User: The target is a BAH domain-containing protein from Mesangiospermae: MAKTRPGIPTKTKTGKRDLESYTIRGTNKIVRVGDCVLMRPSDTGKPPYVARIEKIESDARNNVKVRVRWYYRPEESLGGRRQFHGAKELFLSDHYDVQSAHTIEGKCIVHSFKNYTKLENVGAEDYYCRFEYKAASGGFTQTELLCTANVRCLITRMISWYNVRGARTGIILLVWA

The starting design is an antibody Fv: VH: QVQLQESGPGLVKPSETLSLTCTVSGFSVSDDDGHWVRQAPGKGLEWLGVIFNLGLTNYNTPFTSRLTISVDTSKNQFSLKLSSVTAADTAVYYCAREYIFALRHWGQGTLVTVSS VL: EIVLTQSPDFQSVTPKEKVTITCRASQSEDYMLHWYQQKPDQSPKLLIKHADTLLSGIPSRFSGSGSGTDFTLTINSLEAEDAATYYCQQNYEGLWTFGQGTKLEIK

Co-folded model of the target and the binder:
């Protein structure tokens, strides 16, 4: 399947019935709202897309659709992959979509940065996220860090981190705070 | 299972270029960042630089003008070149794999002596 | 640049005693401080990642603690095989630095 363009309203399908879960086709694995999933791209040469399930619906013909919030790989962003991006890093985007549940290939885990650093081994299903990404503008906002009293401190640190690491490549990714 | 092995000349003349290769197995150089670290005899560890994302590099400040790190994905190798060497560059040179933001796996090290 | 200062530089210690090694960073760090052990004529070995996370296969007598600028490696009951040089290391903001090292010898 192909993602919709960021910033363009997605065509939503009116579901007849909300579902609590979906069993991935050909497996015993169950996905629920809040789970992260790997979804098959239409281009067989690309890695799977990563999404968070926001809603699961059945339509009038019993076709299962999922409302998702896309995670972006750094190379999928307008700024591209930079030296400080890890191989398993994802950005939680503001890009929502509706896709057929049949495109779900498997489950994955998108850890907070803190929890990812505590892993002993990183499996194929492990990812992490520390930045939110505005898909239309290419901007970044604060991470999932739970330091609400110091929001400005986290944003300032993130902006400084991008400036230092990015300046030598001729690409400057400044996030408005 | 994961292994790193340094190779290259053990003796280099002053003003010439020190050149080493790290051959890795048990992981792909395209998946994890490769580092170079050195240790002068009787001294501490000194980080030289890292190669990541199949060609991007970051070097320790004193080495930015003399150091080049490169990768060959077809051979599963990454390499170090340090130009204009002096006796101060005599050290054991290690390659290391960054895994979950720490230097998890290290080569055995190779001594490079800079001498006339 | 972040400078890591270890204390002490050297310590001679009796087996079964508790050993504490400190590492002070010139700037605050966010989970990016690691500890390595290097025995004579060997490569460094990662002991503890991210201040306090002990790697699999490392004896439980080793522990790490600290945050911000002050970090501690503790060996709760020193064994003869722990004679080595210990390094702290940070990788904050894309720059990687080691402390100067702490050498432990057994009496």
């Amino acid at each position: 399947m192909a993602k919709t363009r960021p910033g363009i309203p997605t065509k939503t399908k009116t579901g007849k019935r909300d579902l609590e879960s979906y069993t991935i086709r050909g497996t015993n694995k169950i996905v629920r709202v809040g789970d992260c999933v790997l979804m098959r791209p239409s281009d067989t040469g690309k890695p799977p897309y990563v999404a968070r399930i926001e809603k699961i619906e059945s339509d009038a013909r019993n076709n299962v659709k999922v409302r998702v919030r896309w995670y972006y790989r750094p190379e999928e962003s307008l700024g591209g992959r930079r030296q400080f991006h890890g191989a398993k890093e994802l950005f939680l985007s503001d890009h929502y979509d509706v896709q057929s549940a049949h495109t779900i290939e498997g489950k994955c885990i998108v850890h907070s940065f803190k929890n990812y650093t505590k892993l002993e081994n990183v499996g194929a299903e492990d990812y992490y996220c520390r930045f939110e990404y505005k898909a239309a503008s290419g901007g970044f906002t604060q991470t999932e860090l739970l330091c609400t009293a110091n929001v400005r401190c986290l944003i300032t640190r993130m902006i400084s981190w991008y400036n230092v690491r990015g300046a030598r490549t001729g690409i400057i990714l400044l996030v408005w705070a | 299972q994961v292994q790193l092995q340094e190779s290259g000349p053990g003796l280099v003349k002053p003003s010439e270029t020190l050149s080493l290769t790290c051959t890795v197995s048990g992981f792909s150089v395209s998946d994890d960042d490769g580092h170079w670290v050195r240790q002068a005899p009787g001294k501490g560890l000194e980080w030289l630089g890292v190669i990541f994302n199949l060609g991007l590099t970051n070097y320790n400040t004193p080495f930015t003008s003399r150091l080049t790190i490169s990768v060959d994905t077809s051979k599963n190798q990454f390499s170090l070149k340090l130009s204009s060497v002096t006796a101060a560059d005599t050290a054991v040179y290690y390659c290391a794999r960054e895994y979950i933001f720490a230097l998890r796996h290290w080569g055995q090290g190779t001594l490079v002596t800079v001498s006339s | 640049e972040i400078v890591l200062t270890q204390s002490p530089d050297f310590q001679s210690v009796t087996p079964k005693e508790k050993v504490t090694i400190t590492c002070r960073a010139s700037q605050s760090e966010d989970y990016m401080l690691h500890w390595y052990q290097q025995k004579p004529d060997q490569s460094p070995k990662l002991l503890i990642k991210h201040a306090d996370t002990l790697l699999s296969g490392i004896p439980s007598r080793f522990s790490g603690s600290g945050s911000g600028t002050d970090f501690t490696l503790t060996i709760n009951s020193l064994e003869a095989e722990d004679a080595a040089t210990y390094y702290c290391q940070q990788n904050y903001e894309g720059l990687w630095t080691f402390g100067q090292g702490t050498k432990l010898e057994i009496k």

How does it sit on the target?

Advisor: Structures and outcomes here are computed rather than measured, with each effect drawn from comparing predicted interfaces. Numbering is sequential along each chain, and residues without VH or VL belong to the target.

In CDR-H3, VH Tyr99, Ile100 and Phe101 cover the helix and loop from Phe113 to Val122. VL Tyr31, Lys49, His50 and Ser56 meet the same stretch. VH Phe52 and Leu56 rest against Gln83 in another loop, and VL Tyr92 hydrogen-bonds to Arg157. This design is the reference until a step outranks it.

User: What does VL K49I do?

Advisor: This framework lysine hydrogen-bonds to the Leu119 backbone. With isoleucine, predicted affinity falls. No reliable pose emerges, but a hydrocarbon side chain cannot donate that bond, which is the likely cost.

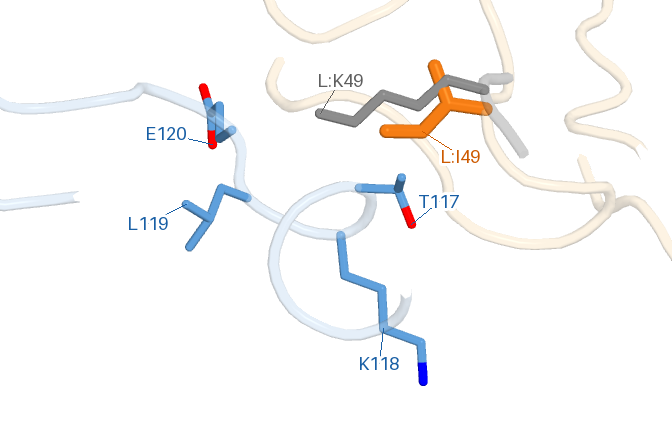
VL K49I laid onto the reference pose near Leu119, with the old side chain gray, the new one orange and target residues blue. Dashes in these pictures mark polar contacts in a single prediction; the text goes by what most predictions agree on, which may be fewer bonds.

User: And VL H50L?

Advisor: The CDR-L2 histidine lies against Thr117 and hydrogen-bonds to its backbone. Leucine ranks worse. Its placement is uncertain, though losing the polar ring probably matters.

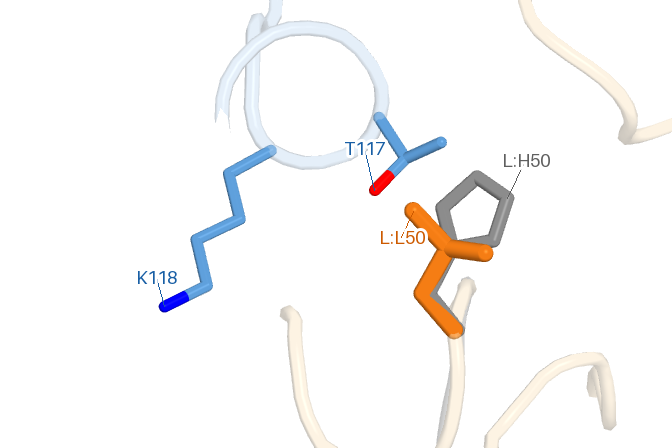
VL H50L laid onto the reference pose beside Thr117 and Lys118.

User: What about VH N53E?

Advisor: This CDR-H2 asparagine only grazes Arg81, Gln83 and His85. The ranking hardly moves, so the reference stays. Without a dependable pose, nothing shows that glutamate pairs with Arg81.

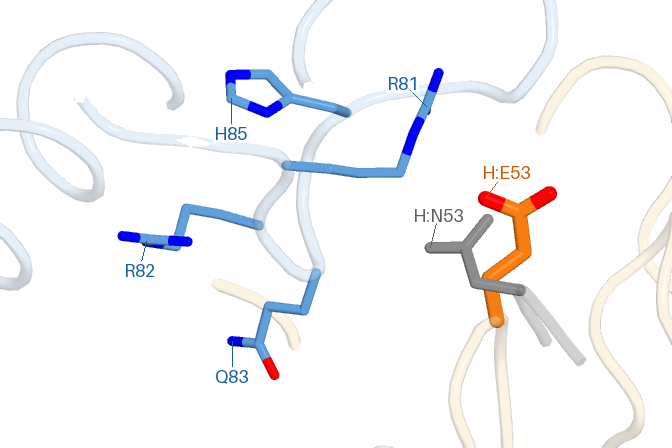
VH N53E near Arg81, Gln83 and His85.

User: How does VH I100A fare?

Advisor: The isoleucine nestles among Tyr116, Thr117, Leu119, Asn121 and Val122. Alanine is expected to reduce affinity. The pose is unresolved, but a lone methyl presumably covers too little of that patch.

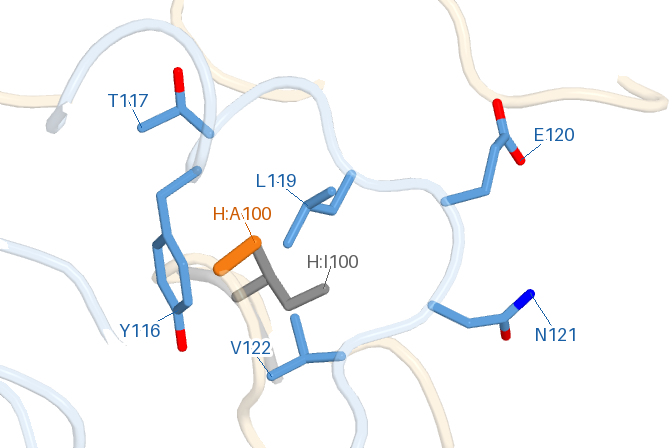
VH I100A with Tyr116, Thr117, Leu119 and Val122.

User: What happens with VL M32F + K49Y?

Advisor: The CDR-L1 methionine brushes Phe113, and the lysine bonds to the Leu119 backbone. The pair ranks worse and cannot be placed reliably. Losing the lysine's bond may contribute, but this step does not separate the edits.

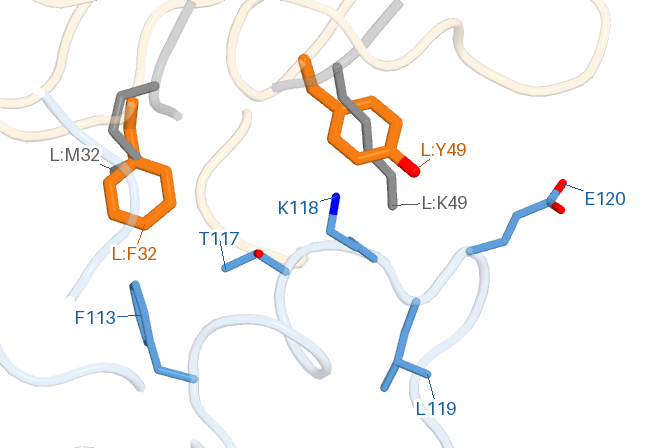
VL M32F + K49Y near Phe113, Thr117 and Leu119.

User: And VH N53F?

Advisor: This again replaces the asparagine that skims Arg81, Gln83 and His85. Predicted affinity rises, and the variant becomes the reference. In a shifted pose, the ring lies against Arg81, Gly86 and Ala87, and VH Leu54 also reaches Arg81. A broad, flat face seems to suit this loop better than asparagine or glutamate does.

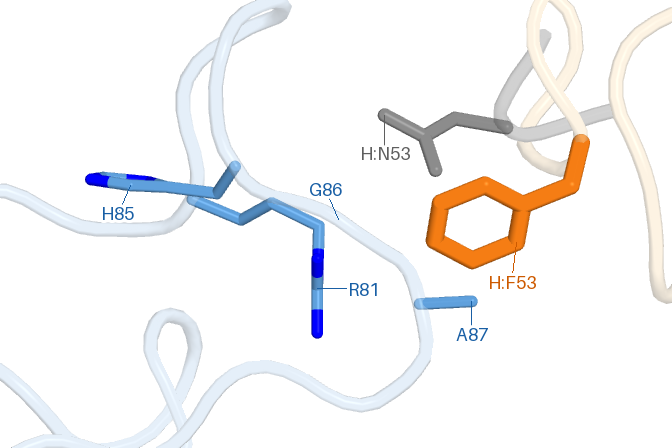
VH N53F by Arg81, Gly86 and Ala87, with the old binder laid onto the new pose.

User: What does VL E93D change?

Advisor: The CDR-L3 glutamate has only glancing contact with Trp161 and Arg168. Predicted affinity stays about level, and the edit is not kept. The pose moves and aspartate finds no lasting partner, suggesting little was at stake in this reference.

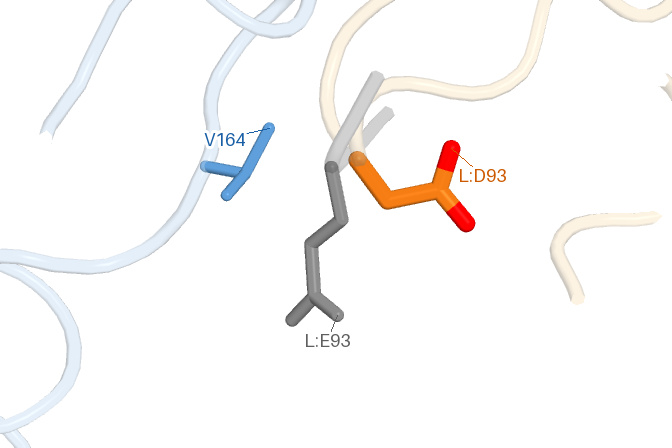
VL E93D near Val164, with the old binder laid onto the new pose.

User: How about VH F101Y?

Advisor: The phenylalanine sits among Phe113, Tyr116, Thr117 and Tyr128. Tyrosine ranks far worse. No trustworthy pose results, but burying a hydroxyl in this largely aromatic site may be costly.

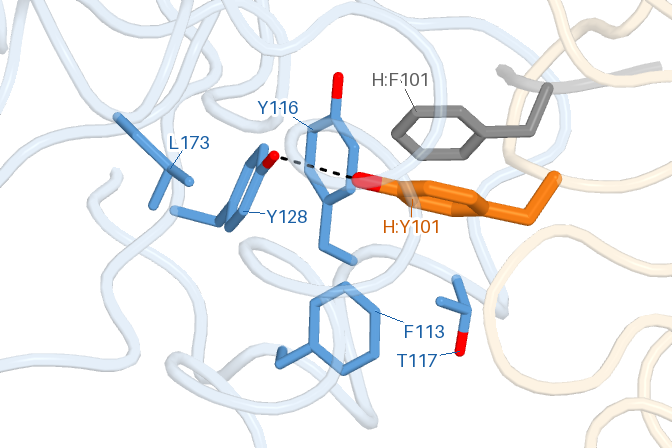
VH F101Y with Phe113, Tyr116, Thr117 and Tyr128.

User: And VH I100V?

Advisor: The isoleucine now touches Tyr116, Thr117, Leu119 and Val122. Predicted affinity falls sharply, and the pose is uncertain. Valine is just one carbon smaller, so together with alanine it suggests that this patch needs the isoleucine's full reach.

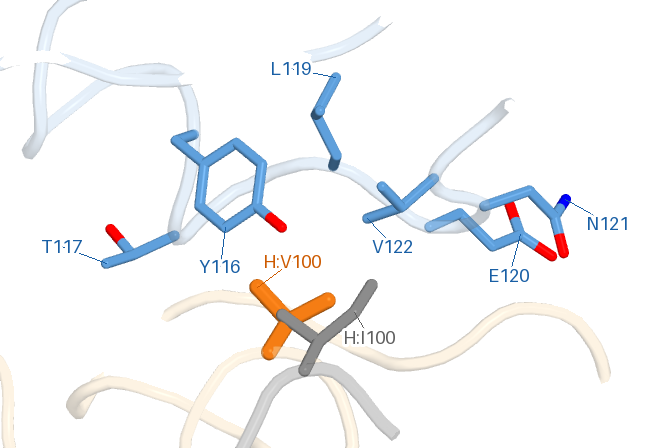
VH I100V with Tyr116, Thr117, Leu119 and Val122.

User: What comes of VH F52S?

Advisor: This CDR-H2 ring rests on Gln83. Serine ranks better and joins the reference. It holds no steady contact itself, but the pose shifts, VH Phe101 gains Gly86, and VH Leu56 leaves Gln83. Removing bulk may let the neighboring loops settle more favorably.

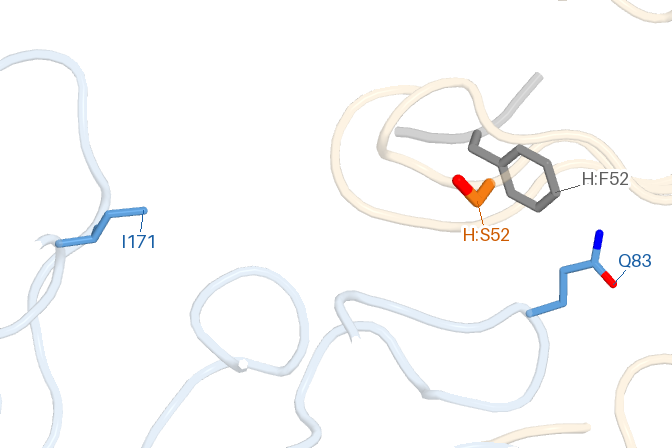
VH F52S near Gln83 and Ile171.

User: What about VH F101W?

Advisor: The phenylalanine contacts Gly86, Phe113, Tyr116, Thr117 and Tyr128. Tryptophan is expected to reduce affinity. It keeps all but Gly86, while VL Tyr92 loses its packing on Asn150 and VL Glu93 its salt bridge to Arg157. The larger ring may nudge CDR-L3 away. As with tyrosine, the site seems to prefer a plain phenyl ring.

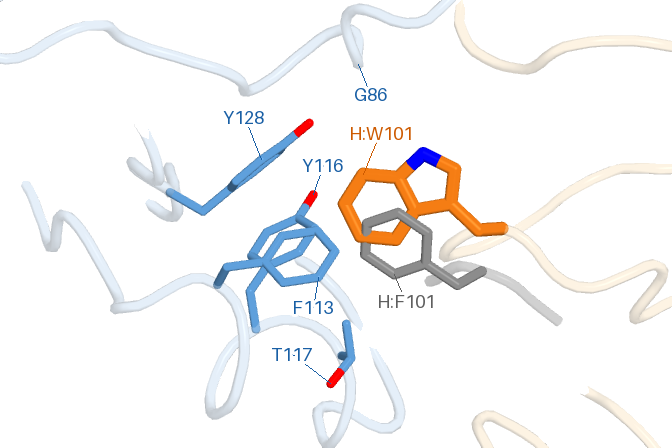
VH F101W with Gly86, Phe113, Tyr116 and Tyr128.

User: And VL E29V + K49M?

Advisor: The CDR-L1 glutamate just reaches Asn150, and the lysine bonds to the Leu119 backbone. Together the edits rank far worse, with no dependable pose. Methionine resembles lysine in shape but lacks its amine, a plausible cost, although neither edit is isolated.

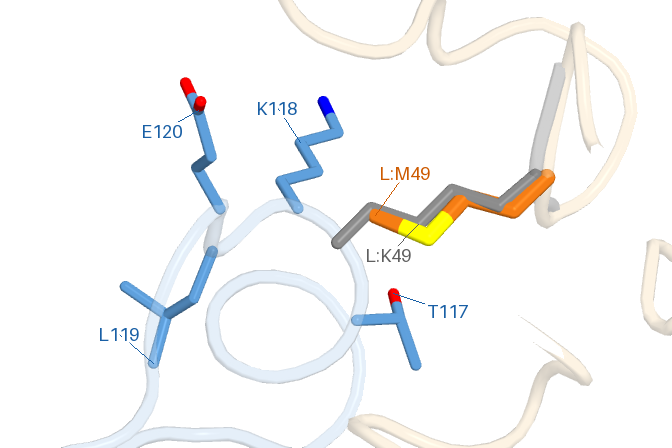
VL K49M laid onto the reference pose beside Thr117 through Glu120.

User: How does VL Y31F + Y92F do?

Advisor: VL Tyr31 touches Phe113, Lys114 and Leu146. VL Tyr92 lies against Asn150 and Leu154 and hydrogen-bonds to the Asn150 backbone. Predicted affinity rises greatly, making this the reference.

VL Phe31 now covers Phe113, Lys114 and Thr117. VL Phe92 meets Ala149, Asn150 and Cys153, with a backbone hydrogen bond to Asn150. Elsewhere, VH Val50 gains Gln83 and VH Leu56 gains Arg81 and Arg82, while VH Phe101 leaves Gly86. Shedding the hydroxyls may let the rings fit the helices more closely, but the credit belongs to the pair.

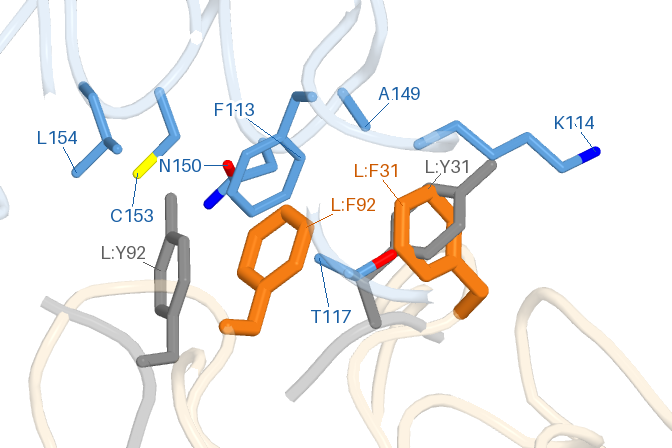
VL Y31F + Y92F with Phe113, Lys114, Ala149, Asn150 and Cys153.

User: What does VL K49A do?

Advisor: Here the lysine bonds to the backbones of both Thr117 and Leu119. Alanine ranks worse. It makes no stable contact, and hydrogen bonds disappear from VL Asp30 to Thr148 and Asn150 and from VL Ser56 to Glu120, though VH Phe53 gains Gly86. The amine probably anchors VL, consistent with every replacement at this position.

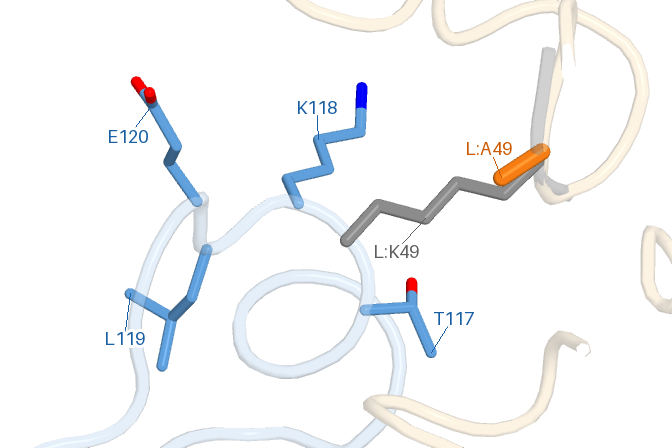
VL K49A beside Thr117 through Glu120.

User: And VH T57R?

Advisor: This CDR-H2 threonine scarcely meets Gln83. With arginine, predicted affinity falls. The new side chain finds no steady partner, VH Val50 loses Gln83, and VH Leu56 loses Arg82 and Gln83, although VH Phe101 regains Gly86. A long, positive side chain may unsettle packing beside this already basic loop.

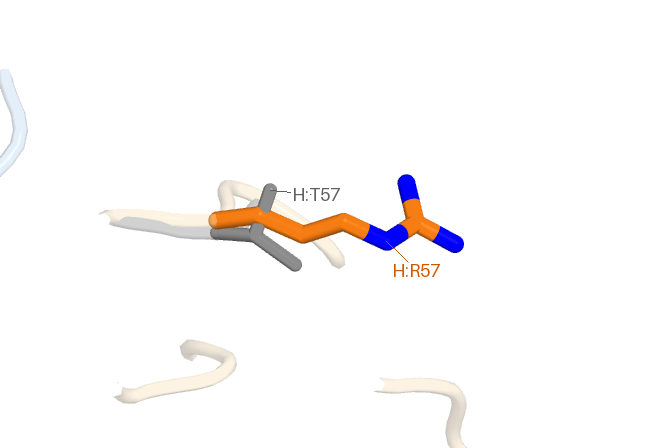
VH T57R, with the old binder laid onto the new pose.

User: What about VH I100R?

Advisor: The isoleucine still covers Tyr116, Thr117, Leu119 and Val122. Arginine is expected to reduce affinity severely. It touches Leu119 and Val122 and hydrogen-bonds to the backbones of Tyr116, Leu119 and Glu120. The pose shifts, however: VH Phe101 gains Thr117, but VH Phe53 loses Arg81, and VH Tyr99 loses its packing on Asn121 and its bond to Val122. The new bonds apparently cannot replace a snug hydrophobic fit.

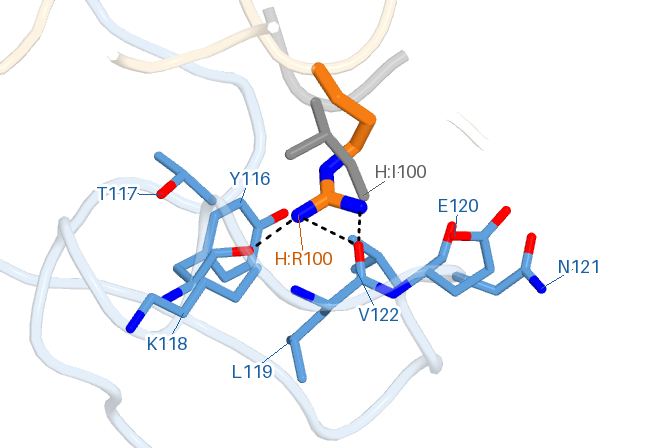
VH I100R beside Tyr116 through Val122.

User: How does VL M32Y fare?

Advisor: The methionine now rests against Phe113. Tyrosine ranks far worse. It keeps Phe113, reaches Asn150 and hydrogen-bonds to Arg130, and VH Phe101 gains Thr117. Meanwhile VH Val50 loses Gln83, VH Leu56 loses Arg81, and VL Asp30 loses its bond to Asn150. The rigid ring may disturb the wider fit, though the contacts do not fully explain so large a drop.

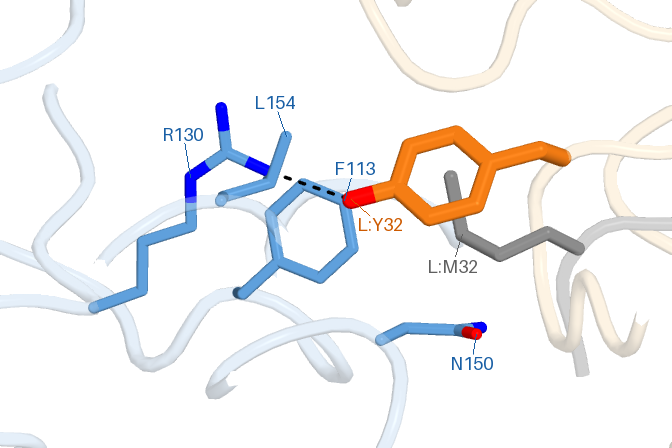
VL M32Y with Phe113, Arg130 and Asn150.

User: Which design ranks best overall?

Advisor: The one carrying VH F52S + N53F and VL Y31F + Y92F ranks far better than the start and has a confidently predicted interface: VH: QVQLQESGPGLVKPSETLSLTCTVSGFSVSDDDGHWVRQAPGKGLEWLGVISFLGLTNYNTPFTSRLTISVDTSKNQFSLKLSSVTAADTAVYYCAREYIFALRHWGQGTLVTVSS VL: EIVLTQSPDFQSVTPKEKVTITCRASQSEDFMLHWYQQKPDQSPKLLIKHADTLLSGIPSRFSGSGSGTDFTLTINSLEAEDAATYYCQQNFEGLWTFGQGTKLEIK

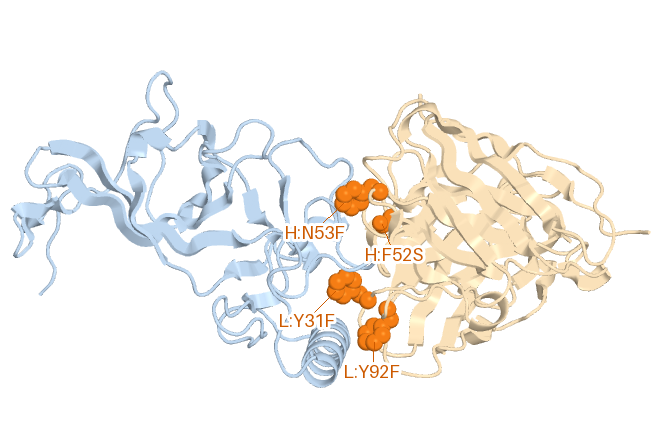
The whole final complex, with the target pale blue, the binder pale orange and side chains that differ from the start as orange spheres.

User: What does this target want from a binder?

Advisor: The predictions favor a closely fitted hydrophobic center, with isoleucine at VH 100 against Tyr116, Thr117, Leu119 and Val122, and phenylalanine at VH 101 among Phe113, Tyr116 and Tyr128. Around it they favor hydrogen bonds to the target's backbone, especially from VL Lys49. VL His50 is preferred to leucine, and VH Tyr99 bonds to Val122, though no step varies it.

At the edges, they favor an aromatic ring at VH 53 against Arg81 and Ala87, a small residue at VH 52, and phenylalanines together at VL 31 and 92 against the helices. They disfavor shrinking or charging VH Ile100, adding a hydroxyl or bulk to VH Phe101, removing the amine of VL Lys49, and placing tyrosine at VL 32 or arginine at VH 57.